The target was an RHS repeat domain-containing protein from Enterobacteriaceae, and the segment used may represent a single domain of it.

Target sequence: YAEAGRLKAQTDAAGRRTEYRLHMASGAVTAVTGPDGRTVRYGYNSQRQVTSVTYPDGLRSSREYDERGRLTAETSRSGETTRYSYDDPASEL

Its site spread across β-strands and their connecting loops, where tyrosines, valines and prolines lay among charged side chains, many of them arginines. The starting design, a 64-residue minibinder, met this surface mainly through its first helix, its loops and its third strand.

Starting binder sequence: SEIVRILAQAAGDLRVEKIEPPDKNGNYTLILVPIEDPDYFVPIIVTKEELEELKKNYPQLFQN

The predicted pose of the binder on its target:
Amino acid sequence: YAEAGRLKAQTDAAGRRTEYRLHMASGAVTAVTGPDGRTVRYGYNSQRQVTSVTYPDGLRSSREYDERGRLTAETSRSGETTRYSYDDPASEL
Amino acid sequence: SEIVRILAQAAGDLRVEKIEPPDKNGNYTLILVPIEDPDYFVPIIVTKEELEELKKNYPQLFQN
């Protein structure tokens, strides 16, 4: 069965085709496929923020967010993590 | 637009390696590569207006 979501594509003047898979409800990109058939996939949280990127080689980067939507951690596909802190507490809503 | 939204989502993991000259319709091709390991690329076609919006709102895409 076909993957869920809308498929959109562009072909440039050199004949290079790029395909996009878009989430049906939100329109967020869930996959991008380049002209060599390699695909990058995106995962999202309920606030439509990117939480994971899966690269063609199977390695994954990830992101974490606080309750206000601010980035609190990034892990590169090489496994290196950078963490961020903020003065005001995320829970003050 | 959809293409600006797609590129905004990618701004943390991809960068614009180059901007090819505009085609006969005035549209640009952006060659995107992974920030860490540029072993693949994604060509994405944008209008002049979309390119200007991307440079204004997502300048991190265009850093080397």

All structures and outcomes described here were computed rather than measured. Each variant was made from the running best, initially the starting design, and compared with it. Every mutation was in the binder.

For this binder, p.Gln9Val, p.Asp13Gln and p.Thr29Arg together were predicted to hinder binding severely. In the helix, Gln9 had hydrogen-bonded to target Tyr44 and the Val29 backbone, while loop residue Asp13 had formed a hydrogen bond to target Tyr55 and a salt bridge with Arg63. Thr29, in the second strand, had only grazed the target. The variant could not be placed reliably, and no single mutation could be blamed.

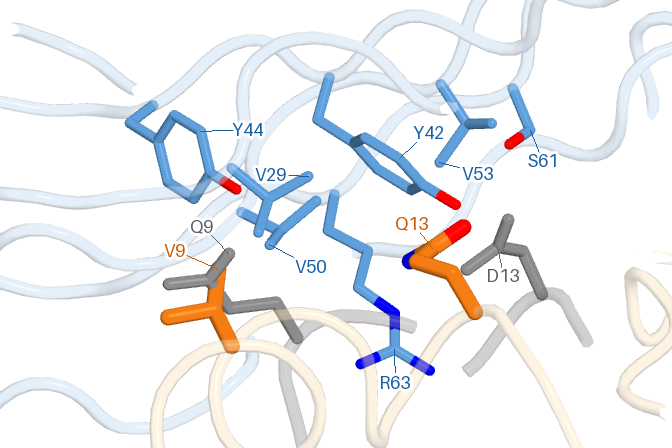
The p.Asp13Gln and p.Gln9Val mutations, with old side chains gray, new ones orange, and target residues including Val29, Tyr44 and Arg63 blue. Dashes in these pictures mark polar contacts in a single prediction; the description keeps to bonds found in a majority of the models.

The predicted consequence of p.Ile6Val, p.Asp13Thr and p.Glu36Lys was weakened binding. Helix residue Ile6 had rested against target Tyr20, Leu22 and Val29, and loop residue Glu36 had hydrogen-bonded to target Ser76. Shrinking a hydrophobic side chain and removing acids beside an arginine-rich surface may both have contributed, but no dependable pose emerged.

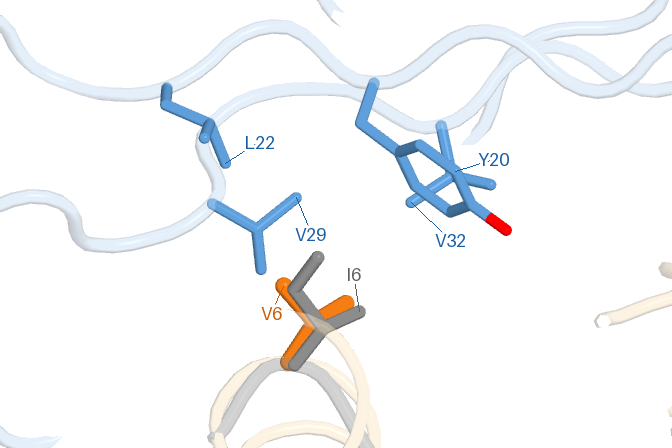
The p.Ile6Val mutation, laid onto the earlier pose, beside target Tyr20, Leu22, Val29 and Val32.

The p.Ile31Glu variant's affinity was estimated to be close to that of the running best. Ile31, in the second strand, had scarcely reached target Arg16, whereas glutamate formed a salt bridge with it. Exposed ion pairs often repay little more than the cost of displacing water, which may explain the lack of gain.

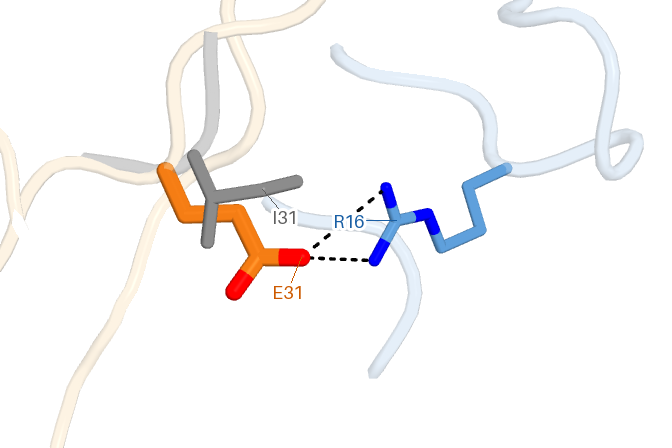
The p.Ile31Glu mutation beside target Arg16.

In the model, the p.Ile31Asp variant engaged the target about as strongly as the running best did. The shorter acid also paired with target Arg16, which already had a partner in binder Glu20. An additional acid of either length apparently offered little, and Ile31 was retained.

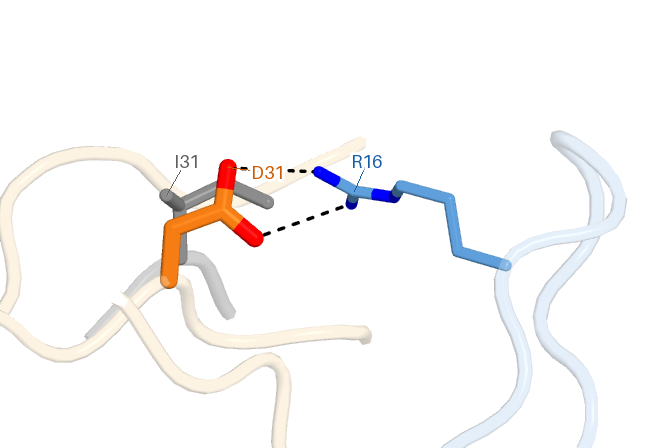
The p.Ile31Asp mutation beside target Arg16.

As predicted, binding with p.Ile44Gly came out weaker. Ile44, in the third strand, had lain against target Tyr20. Glycine offered no side chain to cover that ring and may also have loosened the strand, although the variant's placement was too uncertain to tell.

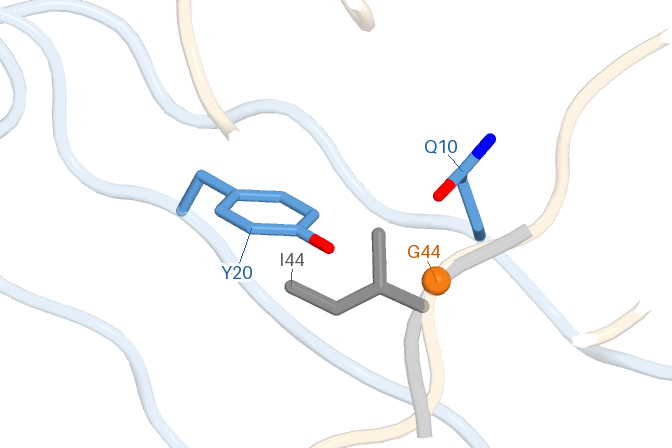
The p.Ile44Gly mutation near target Gln10 and Tyr20.

Assessed for binding, the p.Pro43Glu variant was predicted to hold the target far less strongly than the running best. Pro43, also in the third strand, had nestled against target Arg16 and Pro35 while its backbone hydrogen-bonded to Thr18. No trustworthy pose was obtained. A possible charge pairing with the arginine seemed a poor substitute for proline's compact ring and restrained backbone.

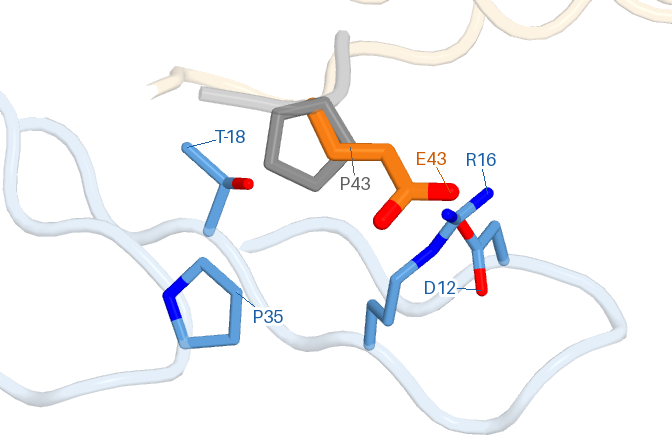
The p.Pro43Glu mutation, laid onto the earlier pose, with target Asp12, Arg16, Thr18 and Pro35.

For this binder, p.Glu36Arg was computed to hinder binding. It replaced the loop's hydrogen-bond partner for target Ser76 with a positive side chain near target Arg77. Repulsion would fit both this result and the earlier variant containing Lys36, but it remained an inference because the complex was poorly defined.

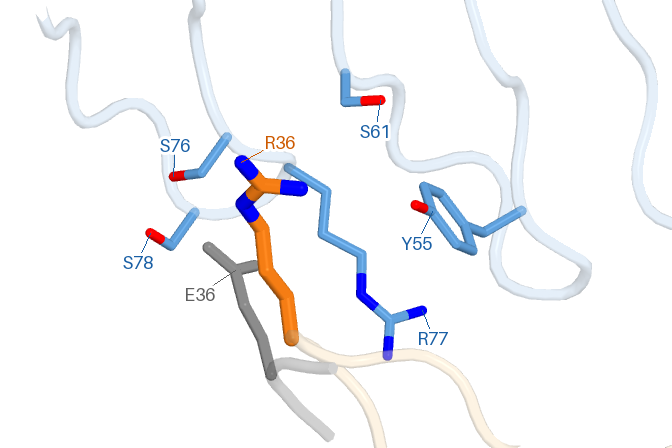
The p.Glu36Arg mutation, laid onto the earlier pose, near target Tyr55, Ser76 and Arg77.

The modelled consequence of p.Glu2Gln was weakened binding. At the start of the helix, Glu2 had formed salt bridges with target Arg6 and Lys8. The new contacts could not be established, but since glutamine is nearly the same size, the result suggested that the negative charge itself mattered.

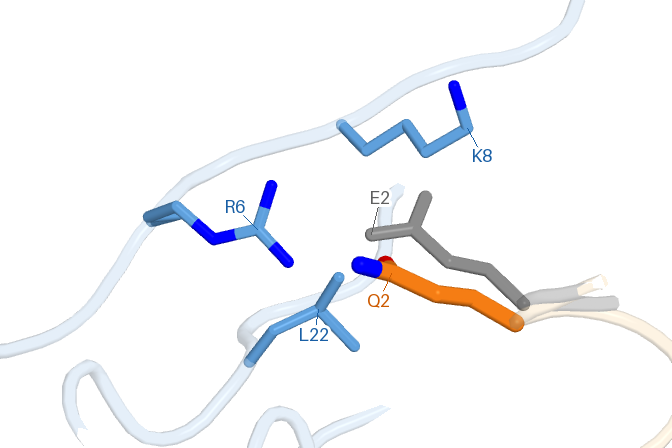
The p.Glu2Gln mutation, laid onto the earlier pose, with target Arg6, Lys8 and Leu22.

The p.Pro43Tyr variant's affinity was estimated to be far lower than that of the running best. Like glutamate, tyrosine left the binder without a credible docking position. The failure of such different replacements pointed to proline itself, perhaps its fit against target Arg16 and Pro35 or its positioning of the backbone toward Thr18.

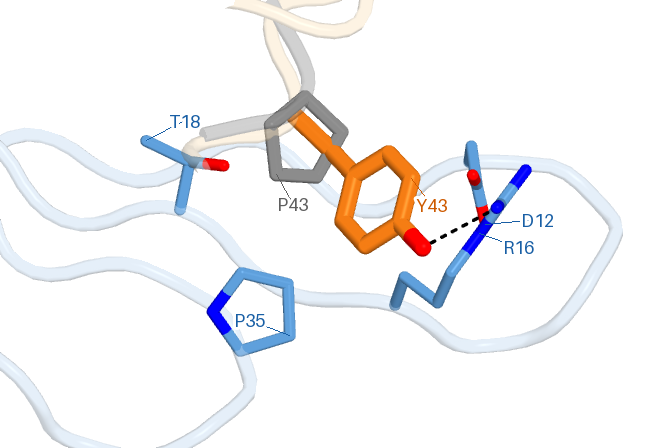
The p.Pro43Tyr mutation among target Asp12, Arg16, Thr18 and Pro35.

In the model, the p.Asp37Phe variant engaged the target more strongly than the running best did. Loop residue Asp37 had offered only a backbone hydrogen bond to target Arg77, whereas phenylalanine settled against Tyr55, Pro56, Asp57 and Arg77. Covering this patch, and removing an acid near target Asp57, plausibly outweighed losses elsewhere, including binder Gln9's contact with target Tyr44. The mutation was carried forward.

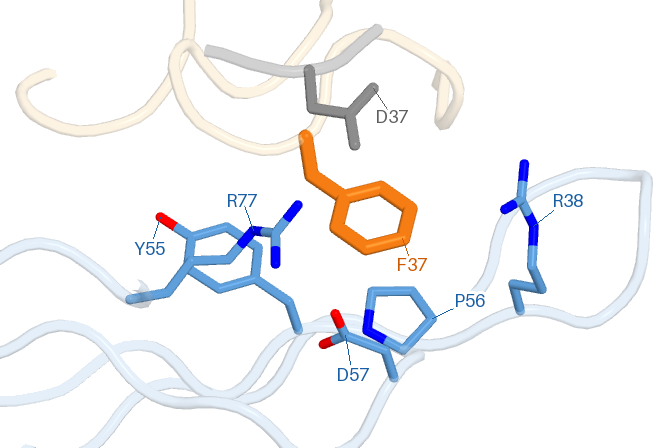
The p.Asp37Phe mutation beside target Tyr55, Pro56, Asp57 and Arg77.

According to the prediction, p.Ile6Phe, p.Ala10Asp and p.Ile31Tyr together would make binding much weaker. In the helix, Ile6 had touched target Leu22 and Val29, and Ala10 had touched Tyr42, while binder Ile31 remained peripheral. Crowding at position 6 or burial of a charge at position 10 could have disturbed the helix, but with combined mutations and an unreliable pose the cause stayed open.

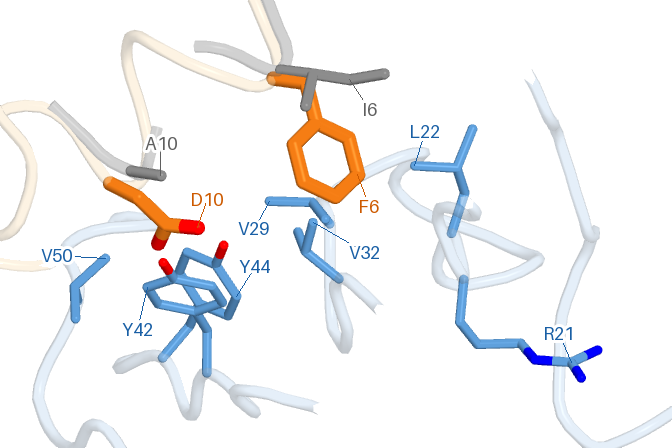
The p.Ile6Phe and p.Ala10Asp mutations, laid onto the earlier pose, near target Leu22, Val29 and Tyr42.

When p.Tyr40Phe was assessed, the variant was predicted to bind more strongly than the running best. Loop residue Tyr40 had hydrogen-bonded to the target's Val32 backbone and lain against Arg38, Thr39, Val40 and Pro56. Phenylalanine gave up that bond and contacted target Gly34, Arg38, Val40 and Pro56, while binder Asp13 gained a hydrogen bond to target Tyr42. The hydroxyl may have cost more to bury than its bond returned. Phe40 was kept.

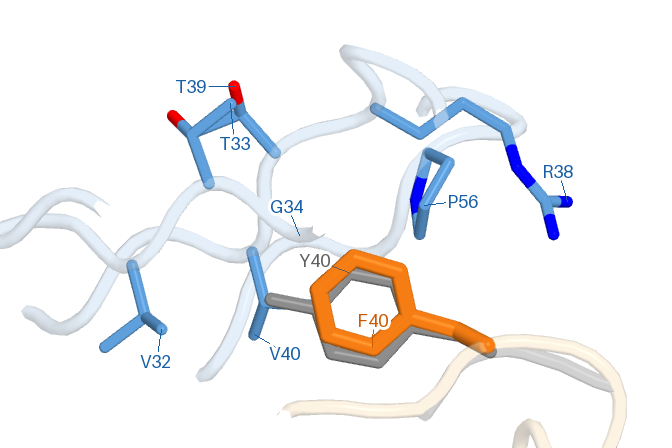
The p.Tyr40Phe mutation among target Val32, Gly34, Arg38, Val40 and Pro56.

For this binder, p.Ala10Leu, p.Asp13Phe and p.Phe41Lys together were predicted to help binding. Leu10 kept alanine's contact with target Tyr42 and also reached Val29. Phe13 exchanged aspartate's hydrogen bonds to target Tyr42 and Tyr55 for packing across Val50, Val53 and Arg63. In the loop before the third strand, Lys41 only brushed target Pro35, on which Phe41 had rested. Broader hydrophobic coverage was a likely explanation, though no mutation was isolated, and all three were carried forward.

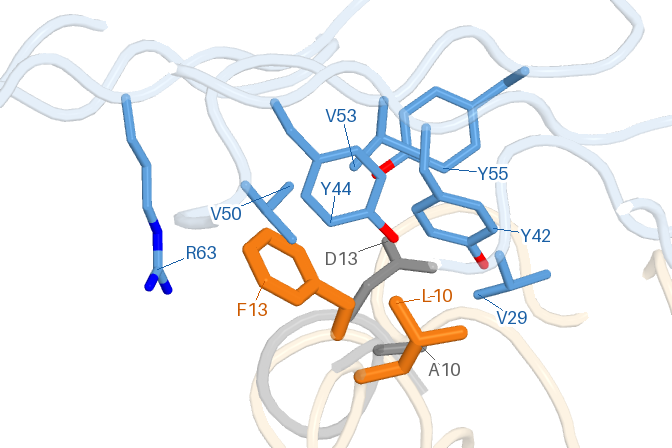
The p.Asp13Phe and p.Ala10Leu mutations with target Val29, Tyr42, Val50, Val53 and Arg63.

The computed consequence of p.Phe40Arg was greatly weakened binding. Phe40 had occupied a patch formed by target Gly34, Arg38, Thr39, Val40 and Pro56. No convincing complex resulted, presumably because a flexible positive side chain suited neither the nonpolar surface nor the neighboring arginine.

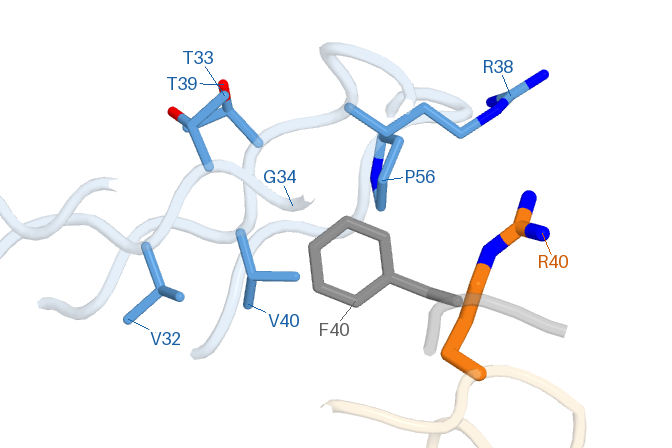
The p.Phe40Arg mutation among target Gly34, Arg38, Thr39, Val40 and Pro56.

The p.Ile44His variant's affinity was estimated to be higher than that of the running best. By this stage Ile44 touched target Thr18 and no longer reached Tyr20. Histidine restored packing against that tyrosine and added a hydrogen bond to it, suggesting that a polar ring suited a partner with both an aromatic face and a hydroxyl. Binder Ile6 also gained contact with target Lys8. His44 was kept.

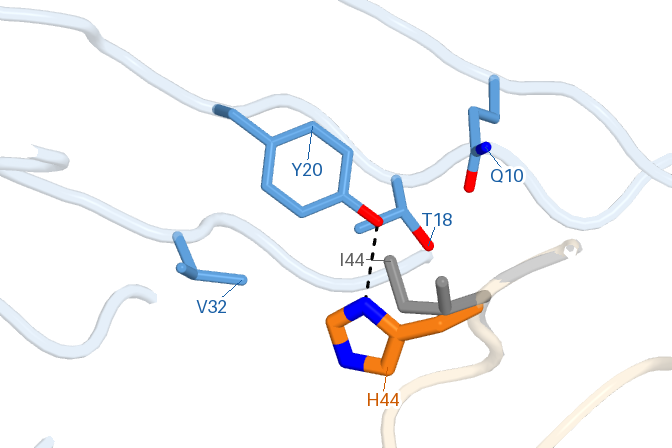
The p.Ile44His mutation near target Gln10, Thr18, Tyr20 and Val32.

In the model, the variant combining p.Thr29His, p.Pro43Met and p.His44Ile engaged the target far less strongly than the running best did. The binder shifted, and neither His29 nor Ile44 held a consistent contact. Met43 lay against target Gln10, without proline's packing partners or its backbone bond to Thr18. Even binder Glu2 lost its salt bridges with target Arg6 and Lys8. The earlier substitutions made loss of proline a likely contributor, although the bond from His44 to target Tyr20 disappeared too.

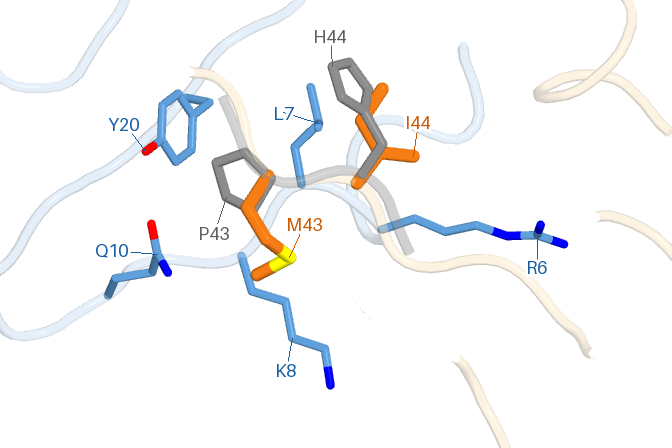
The p.Pro43Met and p.His44Ile mutations, with the old binder laid onto the new pose, near target Lys8, Gln10 and Tyr20.

On this prediction, p.Ile6Leu would make binding weaker. Ile6 had contacted target Lys8, Tyr20, Leu22 and Val29, but leucine retained only Leu22 and Val29. Binder Gln9 also lost its hydrogen bond to the target's Val29 backbone. Since leucine and isoleucine are isomers, the position of the branch appeared to matter beyond hydrophobicity alone.

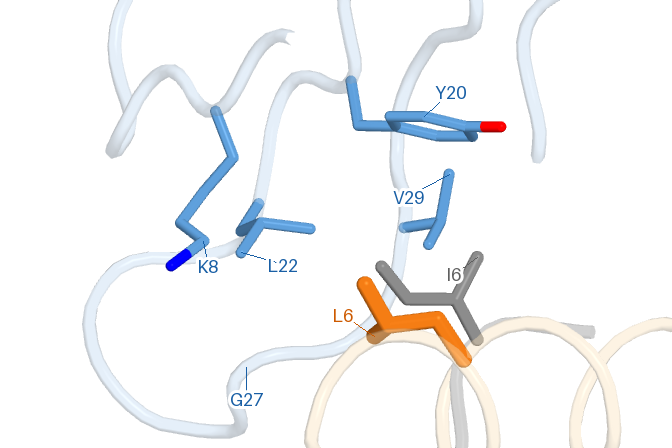
The p.Ile6Leu mutation beside target Lys8, Tyr20, Leu22 and Val29.

The best design overall carried p.Ala10Leu, p.Asp13Phe, p.Asp37Phe, p.Tyr40Phe, p.Phe41Lys and p.Ile44His. Its interface was modelled with confidence, and its predicted binding was far better than that of the starting design.

Final binder sequence: SEIVRILAQLAGFLRVEKIEPPDKNGNYTLILVPIEFPDFKVPHIVTKEELEELKKNYPQLFQN

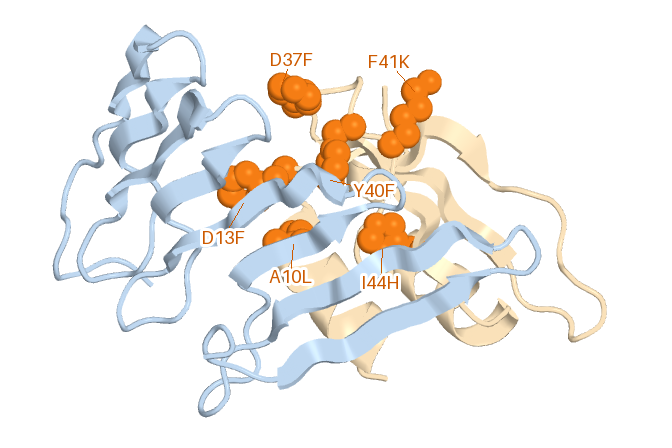
The whole final complex, with the target pale blue, the binder pale orange and side chains that differ from the start shown as orange spheres.

Against this target, the predictions favored closely fitted hydrophobic side chains supported by selected polar contacts. In the binder's loop, they favored phenylalanines at positions 37 and 40, around target Pro56. Along the helix and just beyond it, they favored an acid at position 2 for target Arg6 and Lys8, isoleucine at position 6, and Leu10 with Phe13, a pair supported only as part of a combination with Lys41. In the third strand, they favored proline at position 43, with its backbone bond to target Thr18, and histidine at position 44 against target Tyr20.

The predictions argued against replacing binder Pro43, neutralizing Glu2, reshaping Ile6, removing the side chain at position 44, or placing a positive charge at position 36 or 40. They were indifferent to an extra salt bridge from position 31, and generally favored better coverage of the target's tyrosines, valines and Pro56.